# Designing a helical minibinder for a flagellar basal body protein

The target, a flagellar basal body protein from Thermotogota, offers a long, mostly helical surface where hydrophobic side chains lie among acidic and polar ones. A two-helix, 71-residue minibinder has to cover the nonpolar parts without burying polar groups that lack a partner. All structures and binding outcomes here are predictions from computer models, not measurements.

Target sequence: MLRGIYTAAMGMLLDMSKLDVTANNLANVETVAYKRDKLAFRAYQDRAIYALPDRRQPIGNLTYSAVLDDVFLDSSMGTFMKTDNPMDFAIDGEGFFSLLGEDGVYYSRAGNFKLNEEGYLVNTDGLMVLDENNQPIRFESSYVVDADGYIRDPVGNVITRLGIYNFDDPGELRKIGYTLFQPTEESGQPVVADEFRILSGYVELSNVNAIDEMVNLIEAQRHFEISQKALTVSDETLAKLISQVGSLK

Starting binder: DDEEIKKVIKSLTKAIKGISRVMREIQKVIIELMKDPSEENERIIVELFKVLHQLISVQVKLLKIRLKLQQ

Predicted structure:
């Protein structure tokens, strides 16, 4: 058994995790309010210790740890883009829109809404946007959403208020699809947000930096290639050693 | 023209995701083989990493093309 195969294999499995995260981020660079995935440095360091065979641990244990537990959500705000669409909203500050999902309430930073055939405010997936009372919102194009999230008719009467919620640790939210989140034990439960402004006519862009992600992708590809070549060299080195022992040396 | 570009981007995204799924399945097989070391399983692991290298090369090319079209 070649010790070099497990060293290269563990490094290549770590590279696979980085490639998967980076490819997903790049695939969603133009998805409204997409929050990039990242490998957490502390969790990655702990998993890298298990993934690096030189740390006195069996290779098998390191493999199991490195793939599942190292991916975190980067909850930082993306930049805002003015669209001049009155149905587009961005949250400047902390907080998430609330939406009606199959399993209860989902949360999202994506505010590119539209009306369904019944006149309800929905996201691009057709999920109904919820007000502060967890009720779907019947909306008209003449309505205005103010900076505090109140929905007003053209006369100025309050119809309702957007349900905007925050979490103790948004990085621990569980991602559902691309832009939807559910709370976890680690993220905390939703609480009414109080430090935000709603920007009408804007969308929040993804927080993915395409240049940085492409650099990370190419770096991981290069490291994977070096590890694969090292694996091949280890086999050839053994073959040369056997040949040299059997020859006139 | 713009509609043709959007169609190409959608096809590229589908291919990129398909490659990711195949790579994840190969990774699972490699992990299982590493649990039961033998010379046969080590040879299979080496071959599977060669396949992964080819898939990664294709995926990186597709991502570069997709990024270029989105500019």
């Amino acid at each position: 058994m070649l010790r070099g195969i497990y060293t290269a294999a563990m490094g290549m499995l770590l590279d696979m995790s980085k490639l998967d995260v980076t490819a997903n981020n790049l695939a969603n660079v133009e998805t409204v309010a997409y929050k990039r995935d990242k490998l957490a440095f502390r969790a990655y360091q702990d998993r890298a210790i298990y993934a690096l065979p030189d740390r006195r641990q069996p290779i098998g244990n390191l493999t199991y740890s490195a793939v599942l537990d190292d991916v975190f959500l980067d909850s930082s705000m993306g930049t805002f883009m003015k669209t001049d669409n009155p149905m587009d909203f961005a949250i400047d500050g902390e907080g998430f829109f609330s939406l009606l999902g199959e399993d209860g309430v989902y949360y999202s930073r994506a505010g590119n809404f539209k009306l369904n055939e019944e006149g309800y405010l929905v996201n691009t997936d057709g999920l109904m946007v919820l007000d502060e009372n967890n009720q779907p919102i019947r909306f008209e194009s003449s309505y205005v959403v103010d900076a505090d999230g109140y929905i007003r008719d053209p006369v100025g009467n309050v119809i309702t208020r957007l349900g905007i919620y925050n979490f103790d640790d948004p990085g621990e939210l569980r991602k559902i699809g691309y832009t939807l989140f559910q709370p976890t034990e680690e993220s905390g439960q939703p609480v009414v947000a109080d430090e935000f402004r709603i920007l009408s006519g804007y969308v929040e862009l993804s927080n993915v930096n395409a240049i940085d992600e492409m650099v990370n992708l190419i770096e991981a590809q290069r490291h994977f290639e070096i590890s694969q070549k090292a694996l091949t060299v280890s086999d050839e080195t053994l073959a040369k050693l056997i040949s040299q022992v059997g020859s006139l040396k | 023209d713009d509609e043709e570009i959007k169609k190409v981007i959608k096809s590229l995204t589908k291919a990129i995701k398909g490659i990711s799924r195949v790579m994840r399945e190969i990774q699972k097989v490699i992990i299982e083989l590493m649990k039961d070391p033998s010379e046969e399983n080590e040879r299979i692991i080496v071959e599977l990493f060669k396949v992964l290298h080819q898939l990664i090369s294709v995926q990186v090319k597709l991502l570069k093309i997709r990024l270029k079209l989105q500019q």

Every replacement is made in the binder, and each mutant is built on and compared with the best design so far.

## 1. K17→R and Q27→K

Predicted binding is improved, and both helix 1 replacements carry forward. R17 keeps the lysine's hydrogen bond and packing with target Y178, and its branched guanidinium also bonds to target N28. K27 stays against target L13 but trades contact with M16 for a hydrogen bond to S17. Either added bond could contribute.

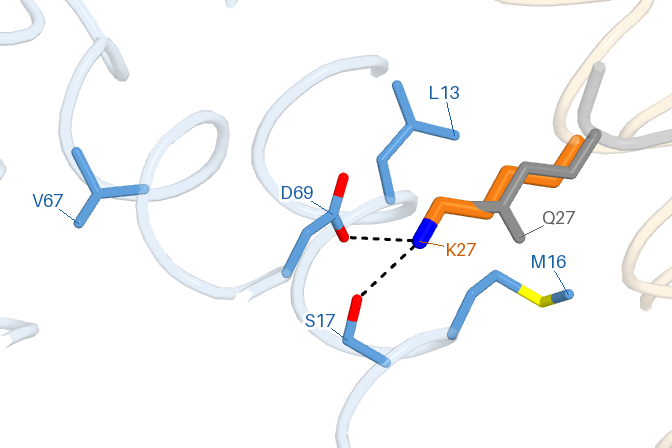
Q27→K beside target L13, M16, S17, V67 and D69, with the old side chain gray, the new one orange and target residues blue. In every panel, a dashed line is a polar contact in that particular model; only those that persist from model to model count as bonds in the text.

## 2. E39→F and R66→E

This helix 2 pair reduces predicted binding and is dropped. F39 packs against target L238 and I242, where glutamate made little contact. However, R66 had hydrogen-bonded to the backbone of target L26 and A27, and E66 only grazes A27. A carboxylate cannot donate hydrogen bonds to backbone carbonyls, which probably outweighs the new packing.

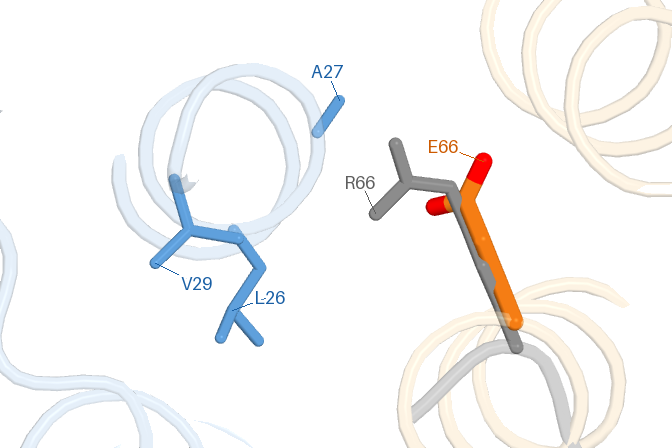
R66→E with target L26, A27 and V29.

## 3. R24→Q, F49→Y and L67→M

Predicted binding is sharply reduced, and the mutant has no reliable placement on the target. In the best design so far, R24 on helix 1 forms a salt bridge with target D20, while F49 on helix 2 sits among target A9, M12, L13, F224 and L231. Glutamine removes the charge, and tyrosine brings a hydroxyl to a hydrophobic pocket. Either could be costly; L67 had only light contact to lose.

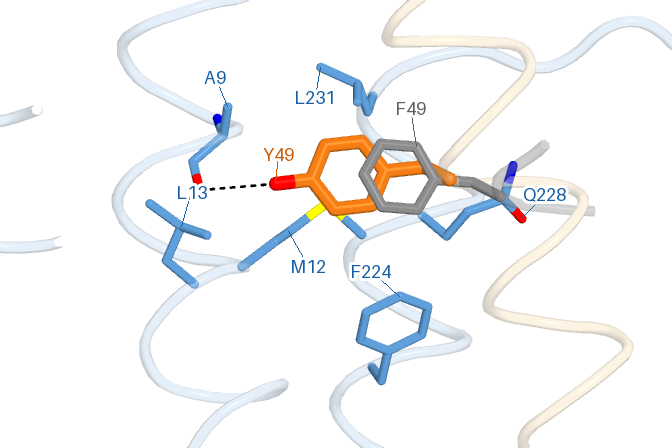
F49→Y among target A9, M12, L13, F224, Q228 and L231.

## 4. R24→K and F49→Q

The result is a large reduction in predicted binding, with no trustworthy complex. Lysine retains the charge facing target D20, but has less reach and different hydrogen-bonding geometry. Glutamine substitutes a polar amide for the ring in the hydrophobic pocket. That seems the harsher change, though the two are not separated.

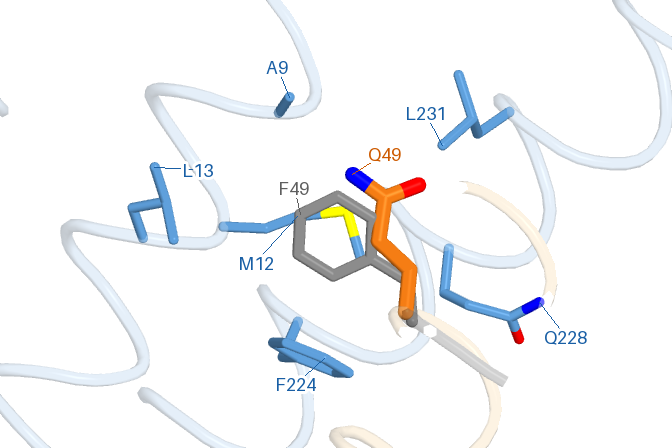
F49→Q, laid onto the earlier design's pose, with target A9, M12, L13, F224, Q228 and L231.

## 5. R24→S, S57→Y and V60→H

Here predicted binding is greatly reduced, and the binding mode is uncertain. Serine is too short to replace R24 against target D20. On helix 2, V60 packed against target L217 and Q221, and S57 brushed Q221. Rings at both positions may crowd that stretch, so the lost salt bridge is only one possible cause.

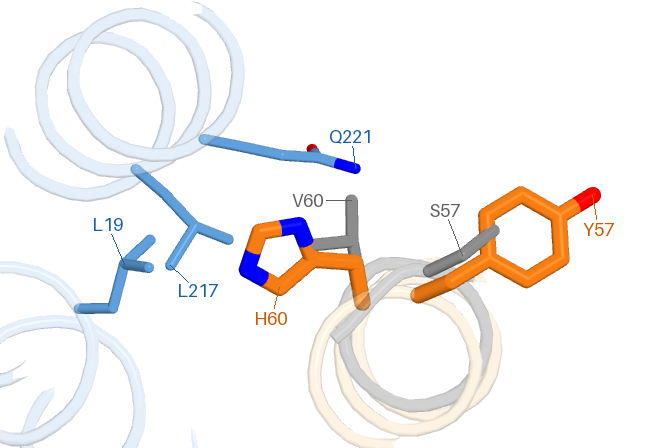
V60→H and S57→Y near target L19, L217 and Q221.

## 6. T13→Y, R17→W and I56→T

The mutant shows reduced predicted binding. Y13 on helix 1 packs on target A27 and takes up a hydrogen bond to Y178, but W17 loses arginine's bonds to target N28 and Y178. On helix 2, the smaller, polar T56 touches target M16 and L19 while giving up Q221 and F224. The tyrosine, and a new bond from binder S57 to target Q221, apparently cannot compensate.

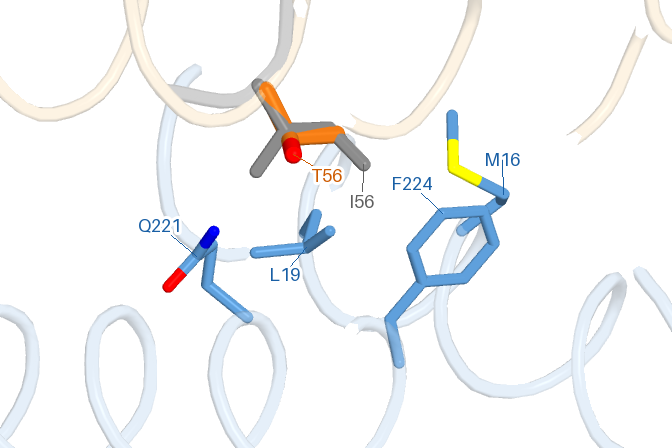
I56→T with target M16, L19, Q221 and F224.

## 7. I31→T and L52→M

Predicted binding is essentially unchanged, so neither replacement is kept. Position 31 on helix 1 only skims target L13, whether isoleucine or threonine. M52 on helix 2 covers target M16 and F224 as leucine did, consistent with an even exchange of similar hydrophobic side chains.

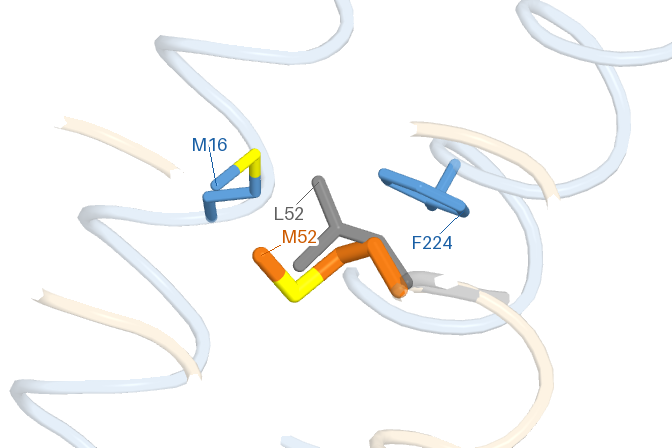
L52→M beside target M16 and F224.

## 8. R17→Y, F49→T and L67→F

Predicted binding is heavily reduced, and no dependable pose emerges. Threonine is probably too small and polar to fill the pocket F49 occupies. The mutant also removes the arginine bonded to target N28 and Y178 and adds bulk near target A210 and M214. Binder R24 is intact, so keeping it does not by itself secure the complex.

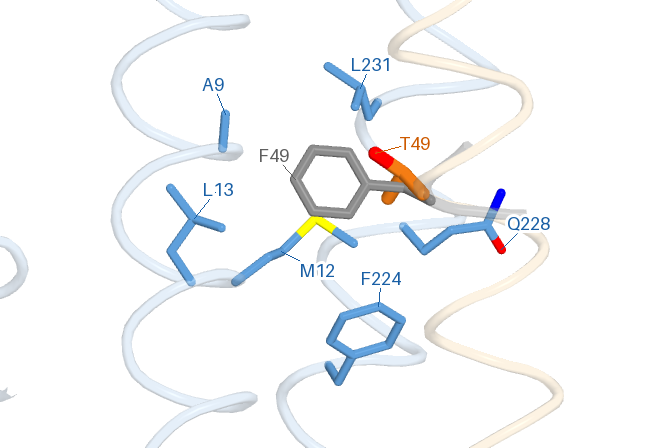
F49→T, laid onto the earlier design's pose, with target A9, M12, L13, F224, Q228 and L231.

## 9. E39→R, L63→G and R66→E

Together these reduce predicted binding. R39 gains a salt bridge and a backbone hydrogen bond with target D235. Farther along helix 2, glycine abandons leucine's packing on target A23, L26 and L217 and may loosen the helix, while E66 again forfeits the backbone bonds. As in mutant 2, new contacts at position 39 do not appear to offset losses at the far end.

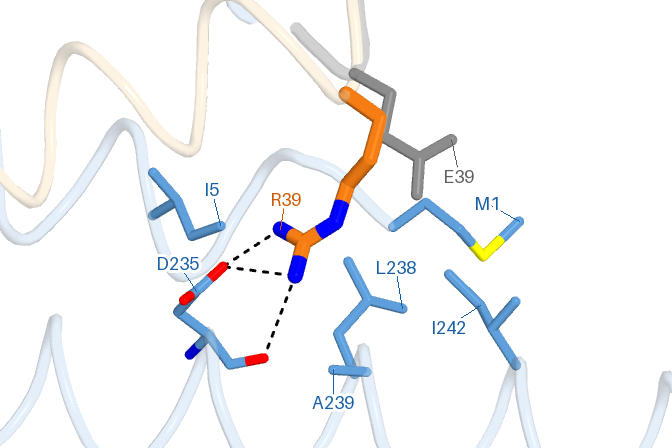
E39→R with target M1, I5, D235, L238, A239 and I242.

## 10. S20→H, K35→S and F49→Y

A steep reduction in predicted binding follows, with no convincing placement. On helix 1, K35 had no lasting target contact and S20 lay just within reach of target D20 and A23, where histidine might crowd. F49→Y now accompanies a large loss even with binder R24 present, strengthening the suspicion that the pocket disfavors a hydroxyl.

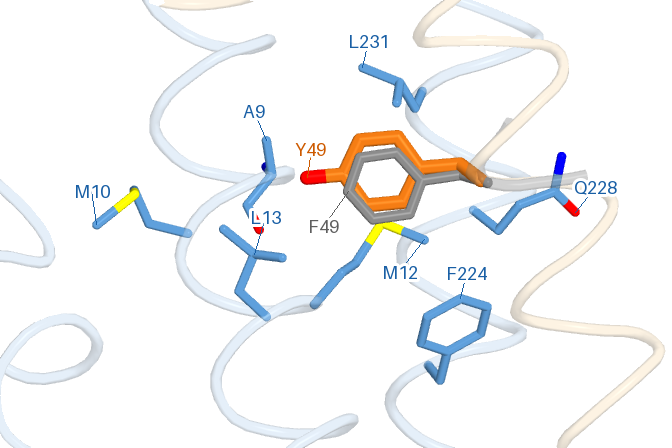
F49→Y, laid onto the earlier design's pose, with target A9, M10, M12, L13, F224, Q228 and L231.

## 11. R24→K and F49→W

Predicted binding is strongly reduced, and the modeled complex is unreliable. Tryptophan is aromatic and largely hydrophobic, but its double ring may not fit where phenylalanine does. Lysine may also weaken the pairing with target D20, so size alone cannot be blamed.

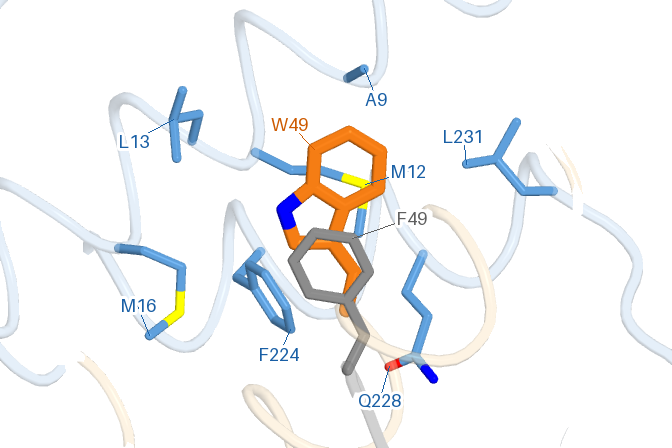
F49→W among target A9, M12, L13, M16, F224, Q228 and L231.

## 12. E42→V and H53→N

With these helix 2 replacements, predicted binding is improved, and the mutant becomes the best design so far. V42 packs on target I5 as glutamate did, without placing a charge against a hydrocarbon side chain. N53 retains histidine's contacts with target F224 and E225 and adds Q228. Both plausibly suit their neighbors better, but neither is tested alone.

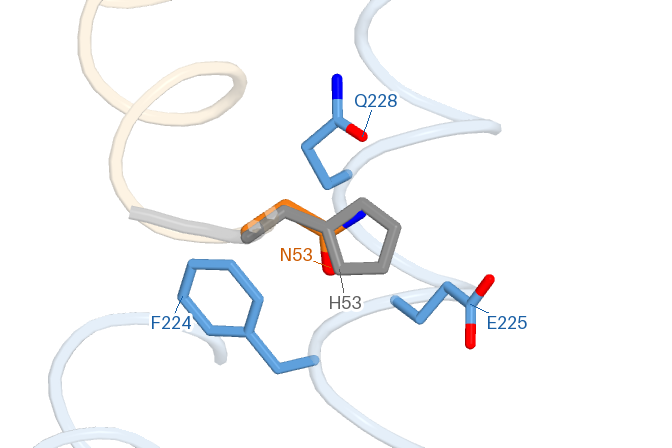
H53→N with target F224, E225 and Q228.

## 13. L52→A, S57→K and Q70→L

Predicted binding is improved, and all three helix 2 replacements carry forward. K57 forms a salt bridge with target E225, which serine did not reach. A52 keeps target F224 but releases M16, which binder M23 and F49 now contact. L70 rests on target E30 as glutamine did, and binder R66 gains a salt bridge to E30. The benefit may come from charge pairing, repacking or both.

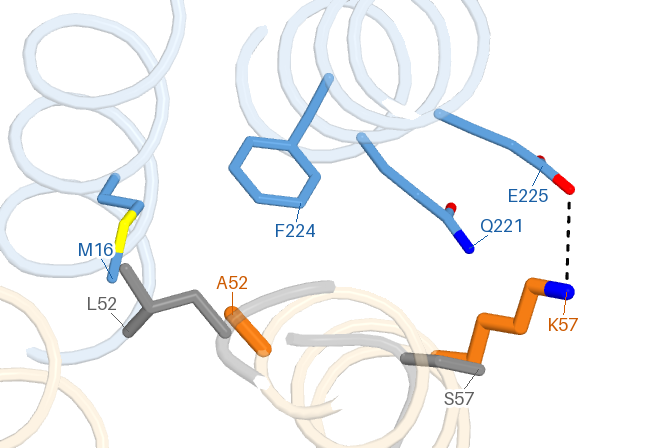
L52→A and S57→K with target M16, Q221, F224 and E225.

## 14. E39→A and V60→I

This pair leaves predicted binding about the same and is not retained. A39 gives up only a marginal contact with target I242, and I60 packs on target L217 and Q221 as valine did. Binder N53 gains hydrogen bonds while L63, K64 and L67 lose some packing, effects that may cancel.

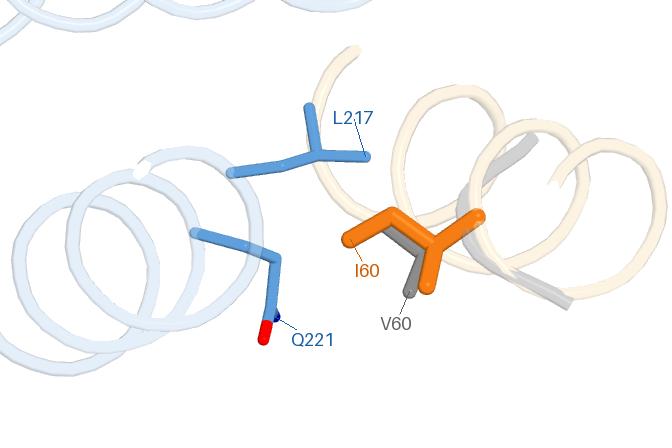
V60→I beside target L217 and Q221.

## 15. P37→Y and K57→Q

There is no clear change in predicted binding, so the best design so far stands. In the loop between the helices, Y37 loses proline's packing on target Y6. Q57 exchanges the salt bridge with target E225 for a hydrogen bond to Q221, and binder K27 pairs with target D69. The K57 salt bridge therefore looks replaceable.

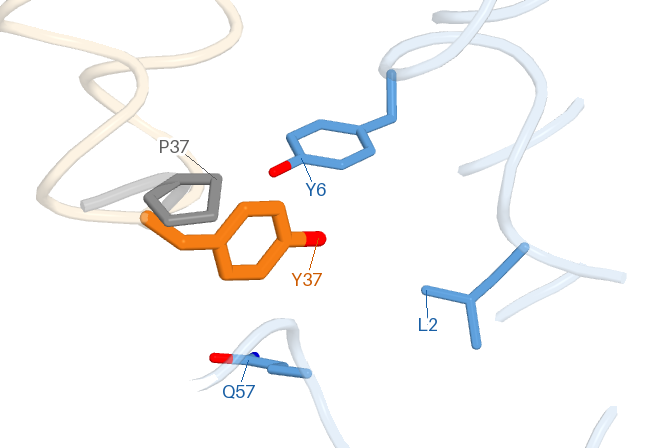
P37→Y with target L2, Y6 and Q57.

## 16. N53→Y and V60→I

Predicted binding stays roughly level, and the pair is left behind. Y53 packs on target F224 and E225 and hydrogen-bonds to E225, but loses Q228; I60 keeps valine's partners. Binder K57 loses its salt bridge and R17 its bond to target N28. Position 53 seems to have room for a ring, with no net benefit here.

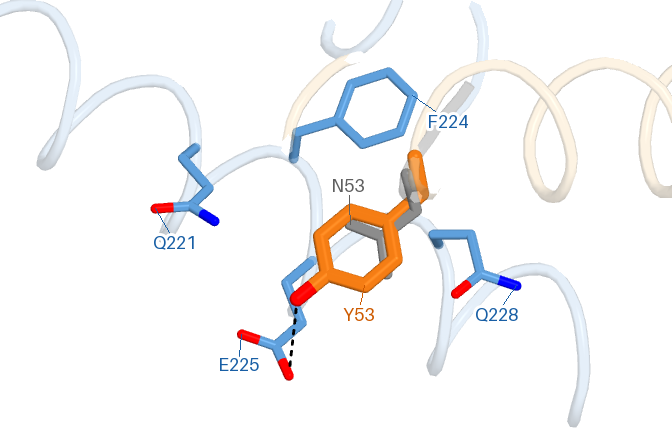
N53→Y with target Q221, F224, E225 and Q228.

## 17. P37→V and F49→L

The mutant has virtually unchanged predicted binding and is not adopted. V37 preserves the packing on target Y6. L49 holds target A9, M12 and F224 but loses L13, M16 and L231, while binder V42 picks up target L2 and Y6. Leucine's tolerance suggests that the pocket needs a nonpolar side chain of suitable size, not necessarily a ring.

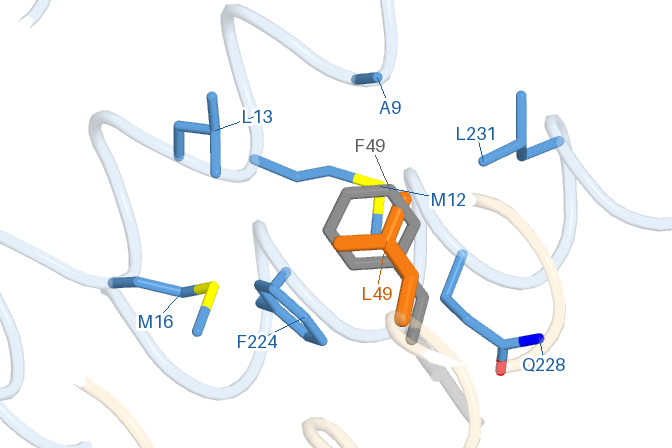
F49→L among target A9, M12, L13, M16, F224, Q228 and L231.

## 18. R17→K, R24→K and L63→D

Predicted binding is reduced by a wide margin. K17 keeps only the hydrogen bond to target Y178, and K24 loses the salt bridge to target D20. D63 brings a charge into a hydrophobic patch, retaining target L217 but losing A23 and L26. Nearby binder R66 loses its backbone bonds and salt bridge, suggesting that this whole end of the interface is disturbed.

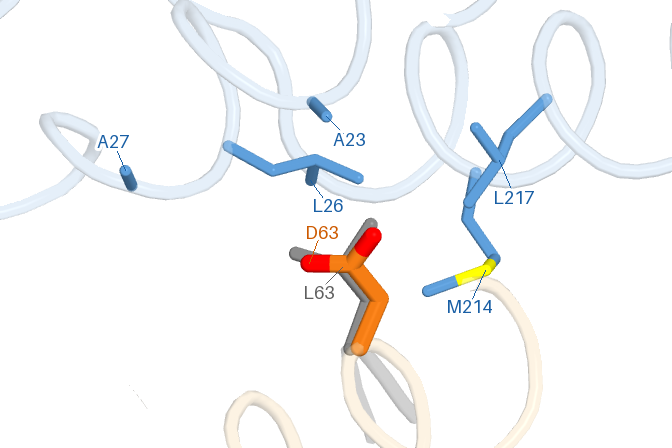
L63→D with target A23, L26, A27, M214 and L217.

## What this target wants from a binder

The best design overall is mutant 13, combining K17→R, Q27→K, E42→V, L52→A, H53→N, S57→K and Q70→L. Its predicted binding is greatly improved over the start, with a confidently modeled interface.

Final binder: DDEEIKKVIKSLTKAIRGISRVMREIKKVIIELMKDPSEENVRIIVELFKVANQLIKVQVKLLKIRLKLLQ

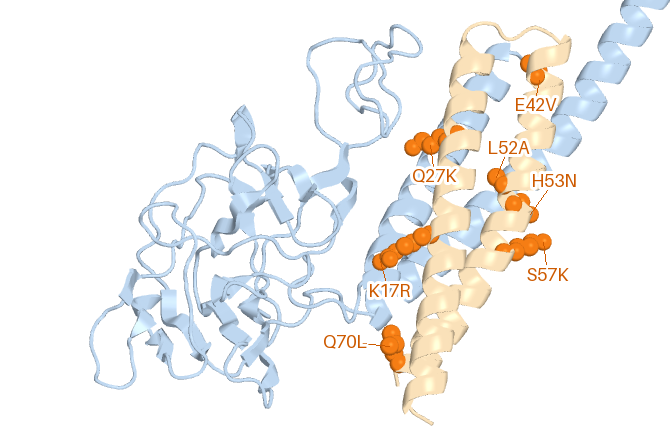
The whole final complex, with the target pale blue, the binder pale orange and side chains that differ from the start as orange spheres.

The predictions favor a hydrophobic strip along binder helix 2. Its center is F49, in the pocket lined by target A9, M12, L13, M16, F224 and L231. Leucine is tolerated there, whereas every mutant with tyrosine, tryptophan, glutamine or threonine fares far worse. Binder I56, V60 (or isoleucine) and L63 extend the strip, with V42 and helix 1's M23 and M34 adding nonpolar cover.

Around that strip, they favor arginine at binder position 17 for target N28 and Y178, at 24 for target D20, and at 66 for the target's L26 and A27 backbone and E30. Lysine does not reproduce the R24 salt bridge in the model. Binder positions 37, 52, 53 and 57 appear more adaptable, and extra contacts at 39 do not rescue losses elsewhere.

The predictions argue against polar or oversized residues at 49, threonine at 56, glycine or aspartate at 63, glutamate at 66 and any of the tested replacements for R24. Because every mutant combines replacements, these preferences are inferences, firmest where the pattern recurs.